# Fitting a minibinder to NADH-quinone oxidoreductase subunit E

The surface in question lies near the N-terminus of bacterial NADH-quinone oxidoreductase subunit E. It consists mainly of two helices rich in alanine and leucine, bordered by arginines and histidines. An 88-residue helical minibinder covers it.

Target sequence: MSAAGAPQASHPDWRESVALALVRASAARPGPLLPALHALQGHFGYVPAQAVQLLATELNLSRAEVHGVITFYDFFRTTPPGQRIVRICQAEACQAMGSAALSAHAKSRLGIDFHQTTANGAVTLEPVYCLGNCACAPAMLIDERLYGRLDAARFDALVSAEVGP

Starting binder: GGGLELSEEEKEEIRKILREIAKRVVETAKEEGLSLKEALDVLYTAVKYYFLGEGYSEEEINAIMEFMLYEFMDEFLYMWYHEVIKNN

Modelled complex:
């Protein structure tokens, strides 16, 4: 079942053949660069430097154009994310319910800031701004699972349970 | 949520798009030696981000993914068999 690693959170390693297939499939629509970038990040978890030449070649763009788009948008990652992505709500309503204190605790506990990954590769910490109605604030996602009514102790317990020792 | 239904007209338009994406996936999979699992992962991902790029909501994309799984997948597997397996 979990023979080689985490069953849900893992992204496959970069493989040029698969990346090529993703980019070519994305070229089915006009203006394919953003769809291709999203597809690469969706599949591999990030857009590595070697993707720039692949995209440029397949989409008939310059490397500078491709690199420019990747760096212009702040949601593309150029290094692999952690095994789990923890997202803490930053919406103003959630801040009023204690999400700022939760965020500060998370950064201290994990030793990282937002958009960073722990040294052991277990967790990437990210902000999120729309978790719907915040009746259960403060709230966070671990990957796609929503957790509410958080305090420091509950955060620690949930992170330990999701990422292991 | 999960109750969004596609009209028959919408299904026909979506099927045309899925065929184009599927053709590109199968073609590259043949050239590059992808496994069926890899090709399915590519298909799923490419379809998701195609429709996201067209401005579809997450709810609409979920409906399209269900349509693909239950009403288009046999067509994809038929393409795969004839292009990758039978011709190999």
């Amino acid at each position: 079942m979990s023979a080689a690693g985490a069953p849900q959170a893992s992204h496959p390693d970069w493989r040029e053949s698969v990346a090529l297939a993703l980019v070519r499939a994305s070229a089915a629509r006009p203006g394919p660069l953003l769809p291709a970038l999203h597809a690469l990040q969706g599949h591999f978890g990030y857009v590595p430097a070697q993707a720039v030449q692949l995209l440029a070649t397949e989409l008939n763009l310059s490397r500078a154009e491709v690199h420019g788009v990747i760096t212009f948008y702040d949601f593309f990652r150029t290094t692999p994310p952690g095994q789990r992505i923890v997202r803490i709500c930053q919406a103003e309503a959630c801040q009023a319910m204690g999400s700022a204190a939760l965020s500060a605790h998370a950064k201290s506990r994990l030793g990282i800031d937002f958009h960073q990954t722990t040294a052991n590769g277990a967790v990437t910490l990210e902000p999120v701004y729309c978790l719907g109605n915040c009746a259960c604030a403060p709230a966070m996602l671990i990957d796609e699972r929503l957790y509410g009514r958080l305090d420091a102790a509950r955060f620690d317990a949930l992170v330990s349970a999701e990422v292991g020792p | 949520g999960g109750g969004l239904e596609l009209s028959e007209e919408e299904k026909e338009e979506i099927r045309k798009i899925l065929r184009e994406i599927a053709k590109r996936v199968v073609e590259t999979a043949k050239e590059e030696g992808l496994s069926l699992k890899e090709a399915l992962d590519v298909l799923y991902t490419a379809v998701k981000y195609y429709f996201l790029g067209e401005g579809y909501s997450e709810e609409e994309i979920n409906a399209i993914m269900e349509f693909m799984l239950y009403e288009f997948m046999d067509e994809f597997l038929y393409m795969w068999y004839h292009e990758v397996i039978k011709n190999n």

Every structure and outcome here is computed, and none has been measured. Each variant is made from, and compared with, the best design so far, called the template. Mutations are always in the binder, and target residues are identified as such.

## Y70->E

Y70, in the binder's third helix, makes no lasting contact with the target. Does Y70->E leave predicted binding intact?

Result: Yes, and it greatly improves it. E70 has no lasting target contact either, so the interface does not explain the gain. An effect on the binder's own fold or surface charge is possible. E70 enters the template.

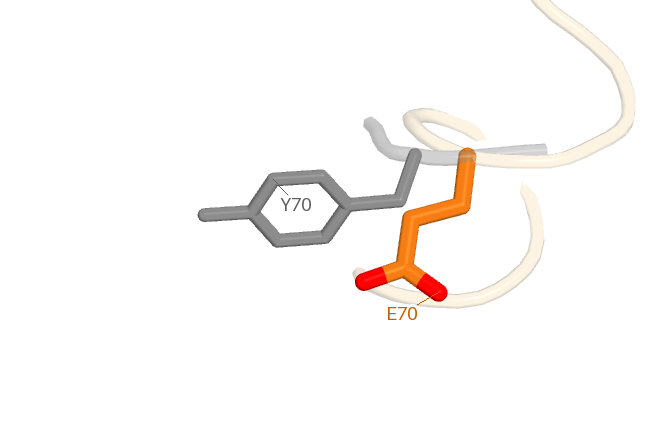
Y70->E, with no target residue near enough to draw; close-ups show the old side chain in gray, the new in orange and target residues in blue. Throughout, dashed lines are the polar contacts of just the one model drawn; the text counts only contacts that most of the models share.

## A46->V + L52->W

In the second helix, A46 only grazes target A25, and L52 has no steady partner. Is A46->V + L52->W expected to increase affinity?

Result: Yes, an increase is expected. V46 rests against target L22 and A25, W52 reaches target L34 and H38, and the binder's Y49 picks up target P35. The larger side chains probably bury more nonpolar surface, though their shares cannot be separated. Both are kept.

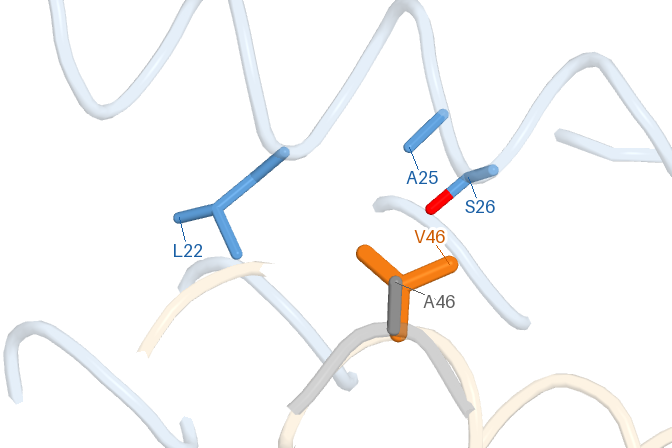
A46->V beside target L22, A25 and S26.

## R24->W + T28->D + E38->Q

In the first helix, R24 lies along target R24, A25, A27 and A28, hydrogen bonding to that arginine's backbone, while T28 touches target L20, A21 and R24. In the second, E38 forms a salt bridge with target R15 and touches target V18. If the template acquired R24->W + T28->D + E38->Q, which way would predicted binding move?

Result: Sharply downward, most likely. No reliable complex is predicted, so the new contacts are unknown. Tryptophan may not reproduce the hydrogen bond, aspartate brings charge to a largely nonpolar spot, and glutamine cannot form a salt bridge. Any of these could contribute. The template stands.

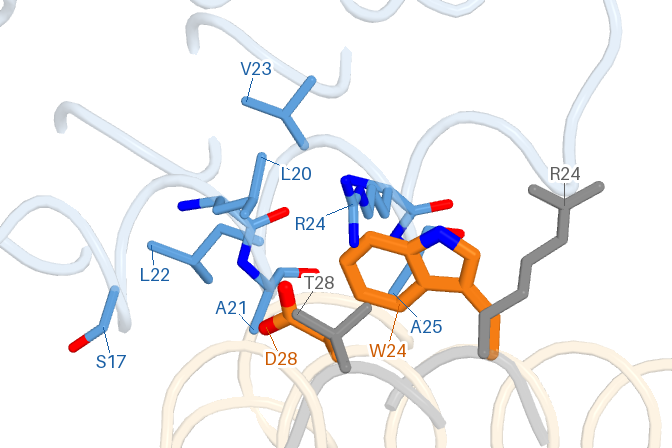
R24->W and T28->D near target L20, A21, R24 and A25, with the variant laid onto the template's pose.

## E32->M + E38->S + Y49->H

E32, late in the first helix, leans on target S17 and L20. E38 pairs with target R15, and Y49, in the second helix, covers target P35, H38 and A39. Does E32->M + E38->S + Y49->H help or hurt predicted binding?

Result: It hurts badly, leaving no trustworthy placement on the target. Serine gives up the charge at 38 and histidine offers a smaller, more polar ring at 49, but neither can be blamed apart from the other or from M32. None is kept.

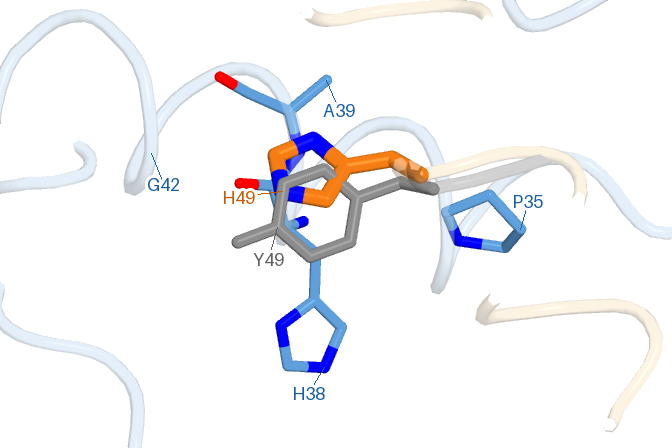
Y49->H by target P35, H38, A39 and G42, with the variant laid onto the template's pose.

## T28->E

T28 sits against target L20, A21 and R24. Does T28->E leave predicted binding intact?

Result: No, it severely impairs it. E28 still touches target A21 and R24, and both it and the binder's E32 form salt bridges with that arginine. However, position 28 loses target L20. Exposed ion pairs apparently cannot replace threonine's close fit, and T28 stays.

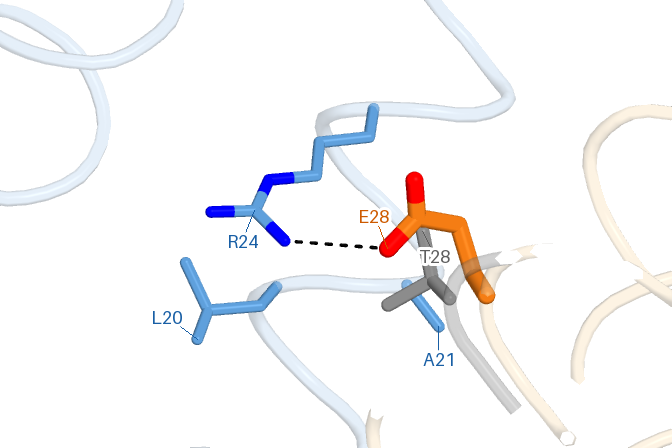
T28->E among target L20, A21 and R24.

## E38->D + T45->Y + E54->D

Along the second helix, E38 meets target R15 and V18, T45 touches target L22 and A39, and E54 pairs with target R29. Is E38->D + T45->Y + E54->D expected to increase affinity?

Result: Yes, an increase is expected. Both aspartates preserve the salt bridges. Y45 leaves target L22 but spreads over target A39, G42 and H43, hydrogen bonding to the glycine's backbone. Glycine leaves room for a ring to approach, making tyrosine a plausible, though unproven, source of the gain. All three join the template.

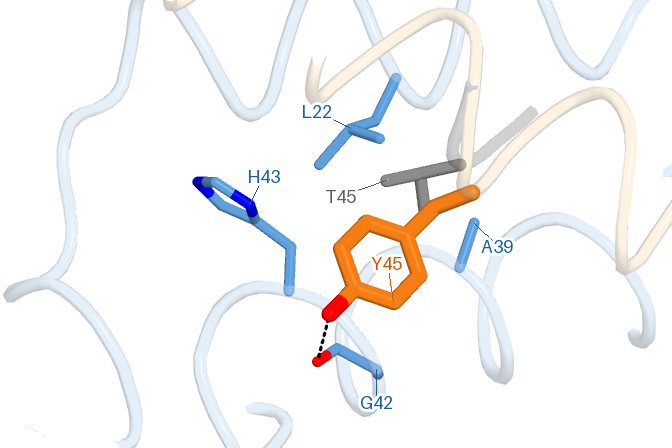
T45->Y with target L22, A39, G42 and H43.

## T28->D

T28 still nestles among target L20, A21 and R24. If the template acquired T28->D, where would predicted binding go?

Result: Far downward, most likely. D28 keeps target A21 and R24, but both it and the binder's E32 lose target L20. Aspartate is close to threonine in size, so the trouble may be a carboxylate replacing the methyl-bearing branch. The mutation is dropped.

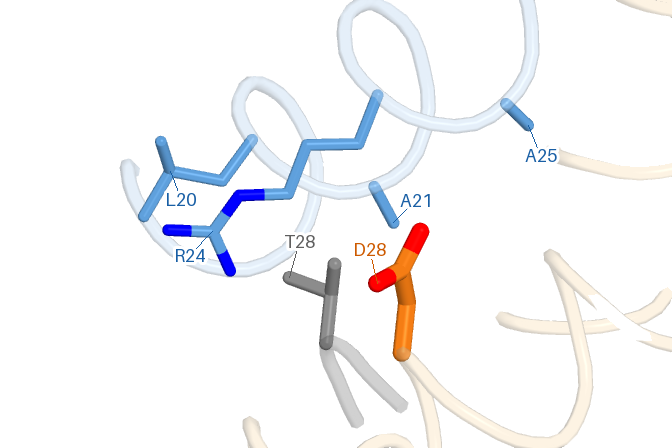
T28->D beside target L20, A21, R24 and A25.

## D54->E

D54 forms a salt bridge with target R29. Does D54->E help or hurt predicted binding?

Result: Neither. E54 makes the same bridge, presumably because the flexible arginine accommodates either length. This suggests that the earlier gain came from position 38, position 45 or both. The template keeps D54.

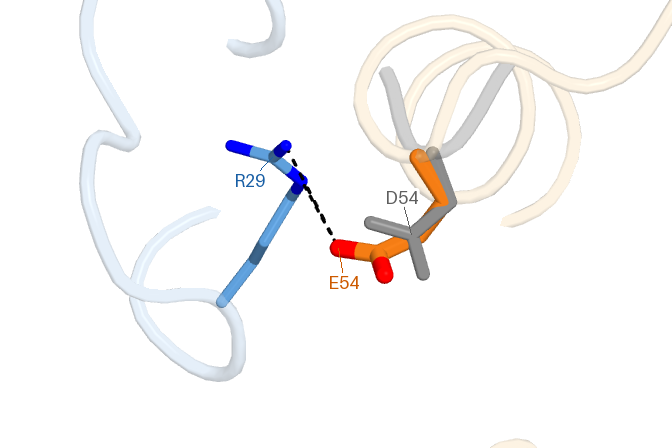
D54->E next to target R29.

## L34->H + Y50->I + D54->N

The binder's L34, in the loop between its first two helices, touches target S17 and V18. Y50, in the second helix, lies against target A28 and R29, and D54 pairs with that arginine. Does L34->H + Y50->I + D54->N leave predicted binding intact?

Result: No, it greatly impairs it, and no dependable binding arrangement emerges. The loop becomes more polar, while target R29 is denied both an aromatic neighbor and an acidic partner. These changes may compound one another. The template is unchanged.

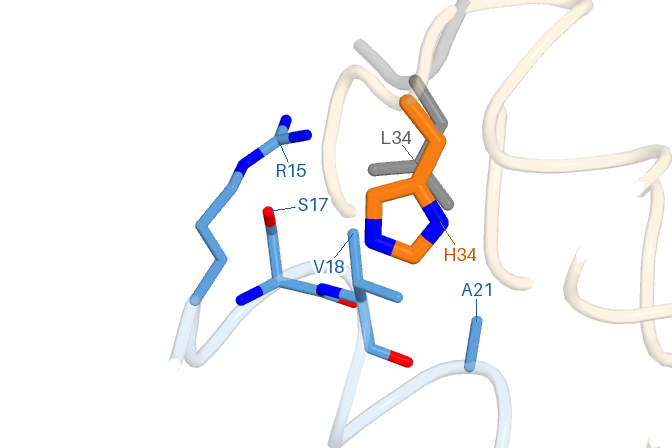
L34->H near target R15, S17, V18 and A21, with the variant laid onto the template's pose.

## D38->E + Y45->T + W52->L

D38 meets target R15 and V18, Y45 covers target A39, G42 and H43, and W52 touches target L34 and H38. Is D38->E + Y45->T + W52->L expected to increase affinity?

Result: No; a decrease is expected. E38 retains the salt bridge, but T45 retreats to target L22 and A39, and L52 has no steady contact. The binder's D41 also loses target H43, and Y49 loses target P35. Reduced aromatic coverage of the target's second helix is the likeliest cause. The template stands.

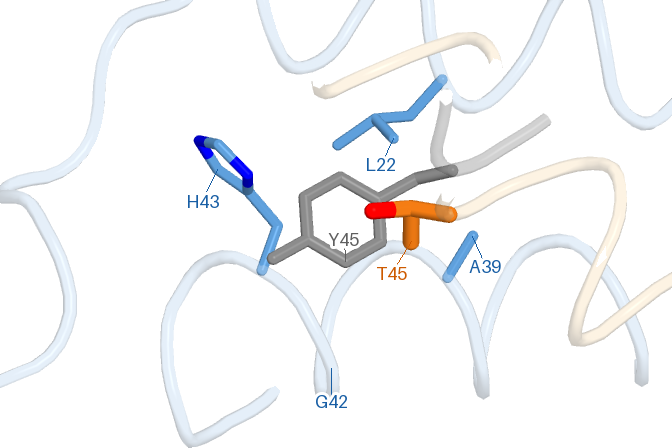
Y45->T with target L22, A39, G42 and H43.

## I21->L + D54->R

I21, in the first helix, just brushes target A25 and A28, while D54 pairs with target R29. If the template acquired I21->L + D54->R, which way would predicted binding move?

Result: Steeply downward, most likely, with no credible complex to inspect. R54 would set a positive charge against target R29, so repulsion is a reasonable guess, although leucine might also disturb the binder's own packing. Neither is adopted.

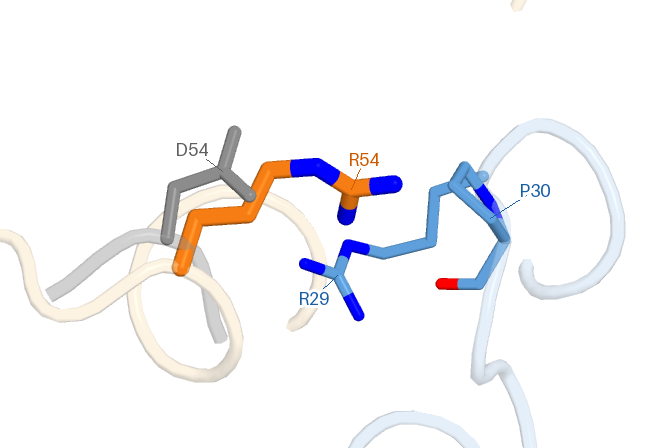
D54->R near target R29 and P30, with the variant laid onto the template's pose.

## D38->K + V46->A + G53->F

D38 pairs with target R15, V46 rests on target L22 and A25, and G53, late in the second helix, hydrogen bonds through its backbone to target R29. Does D38->K + V46->A + G53->F help or hurt predicted binding?

Result: It hurts greatly. The modelled binder moves elsewhere, with K38 on target Y129, A46 on target L131 and F53 on target L146. Reversed charge, reduced packing and added bulk may each disfavor the original site. All three are discarded.

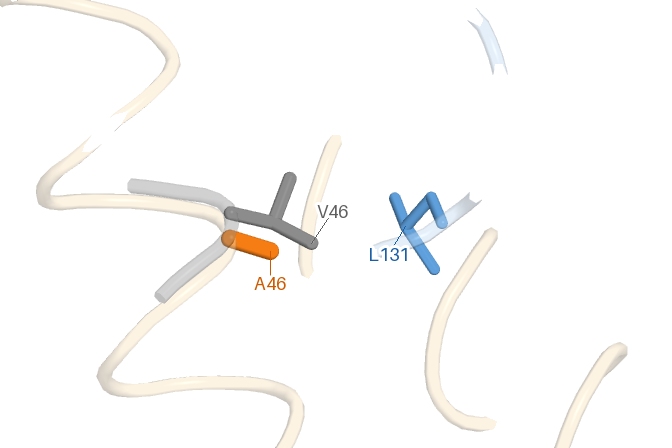
V46->A beside target L131, with the template laid onto the variant's pose.

## T28->M

T28 contacts target L20, A21 and R24. Does T28->M leave predicted binding intact?

Result: No, it strongly impairs it. The binder shifts, and M28 touches target A21 and R24 but not target L20. Methionine is uncharged, so charge alone cannot explain this position. Glutamate, aspartate and methionine all lose the leucine, suggesting that threonine's compact, branched shape matters. T28 stays.

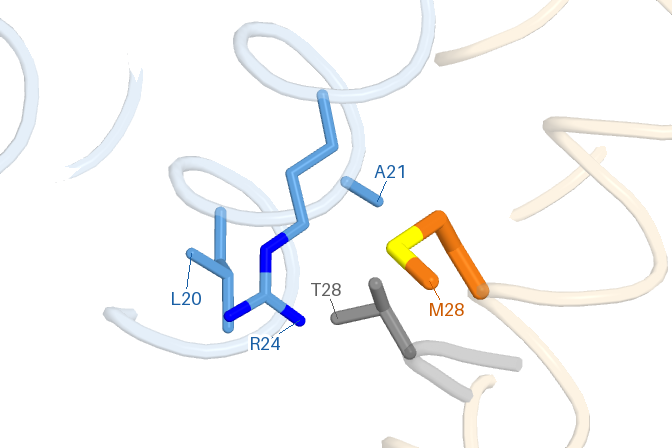
T28->M among target L20, A21 and R24.

## L34->A + Y49->F

The binder's L34 touches target S17 and V18, and Y49 covers target P35, H38 and A39. Is L34->A + Y49->F expected to increase affinity?

Result: No; a large decrease is expected, and the binder finds no convincing position. Alanine removes most of the loop's nonpolar side chain, and phenylalanine removes a hydroxyl. The first looks more drastic, but neither is tested alone. The template keeps L34 and Y49.

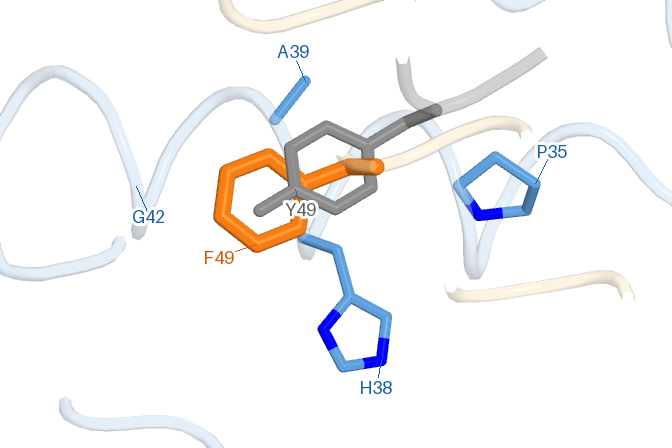
Y49->F by target P35, H38, A39 and G42.

## Y45->T + W52->K + D54->E

Y45 spans target A39, G42 and H43, W52 touches target L34 and H38, and D54 pairs with target R29. If the template acquired Y45->T + W52->K + D54->E, where would predicted binding go?

Result: Downward, most likely. T45 falls back to target L22 and A39, and K52 finds no steady partner. E54 keeps the salt bridge, but Y49 loses target P35 and G53 loses its hydrogen bond to target R29. Since D54->E alone is neutral, removing the aromatic rings is the probable cause. The template stands.

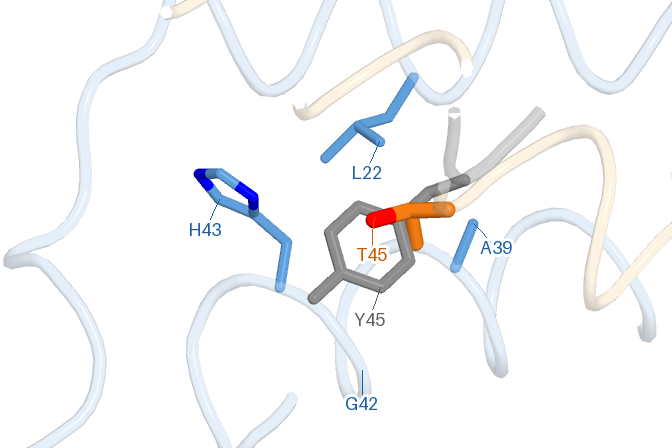
Y45->T with target L22, A39, G42 and H43.

## The resulting design

The best design carries E38->D + T45->Y + A46->V + L52->W + E54->D + Y70->E. It is predicted to bind far better than the starting binder, with a confidently modelled interface.

Final binder: GGGLELSEEEKEEIRKILREIAKRVVETAKEEGLSLKDALDVLYYVVKYYFWGDGYSEEEINAIMEFMLEEFMDEFLYMWYHEVIKNN

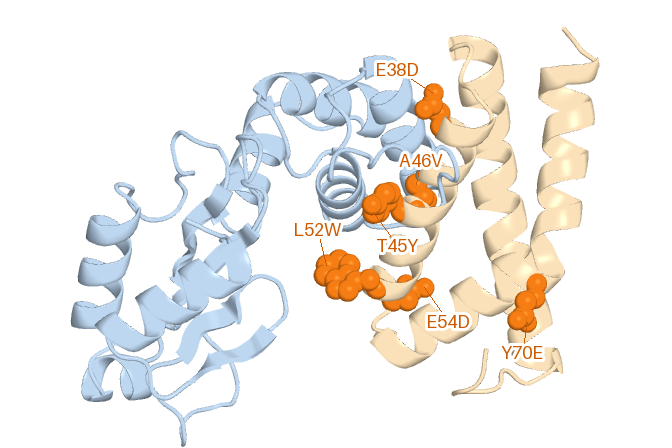
The whole final complex, with the target pale blue, the binder pale orange and side chains that differ from the start as orange spheres.

## What this target wants

Against the target's first helix, the predictions favor compact side chains: binder T28 on target L20 and A21, V42 and V46 around target L22, and L34 on target V18. The evidence is clearest for T28, where every replacement tried fares far worse. Binder R24 adds a hydrogen bond to the target backbone.

Against the second helix, they favor aromatic coverage by binder Y45, Y49 and W52, although these positions change only alongside others.

At the edges, they favor acids facing arginines: binder 38 opposite target R15, and 54 opposite target R29, where Y50 and the G53 backbone also engage. Aspartate and glutamate both form these bridges. Away from the interface, glutamate is strongly favored over tyrosine at 70.

The predictions argue against neutral or positive residues at 38 and 54 and against replacing binder L34, though always in combined mutations. They also warn against trading a snug fit at 28 for extra salt bridges.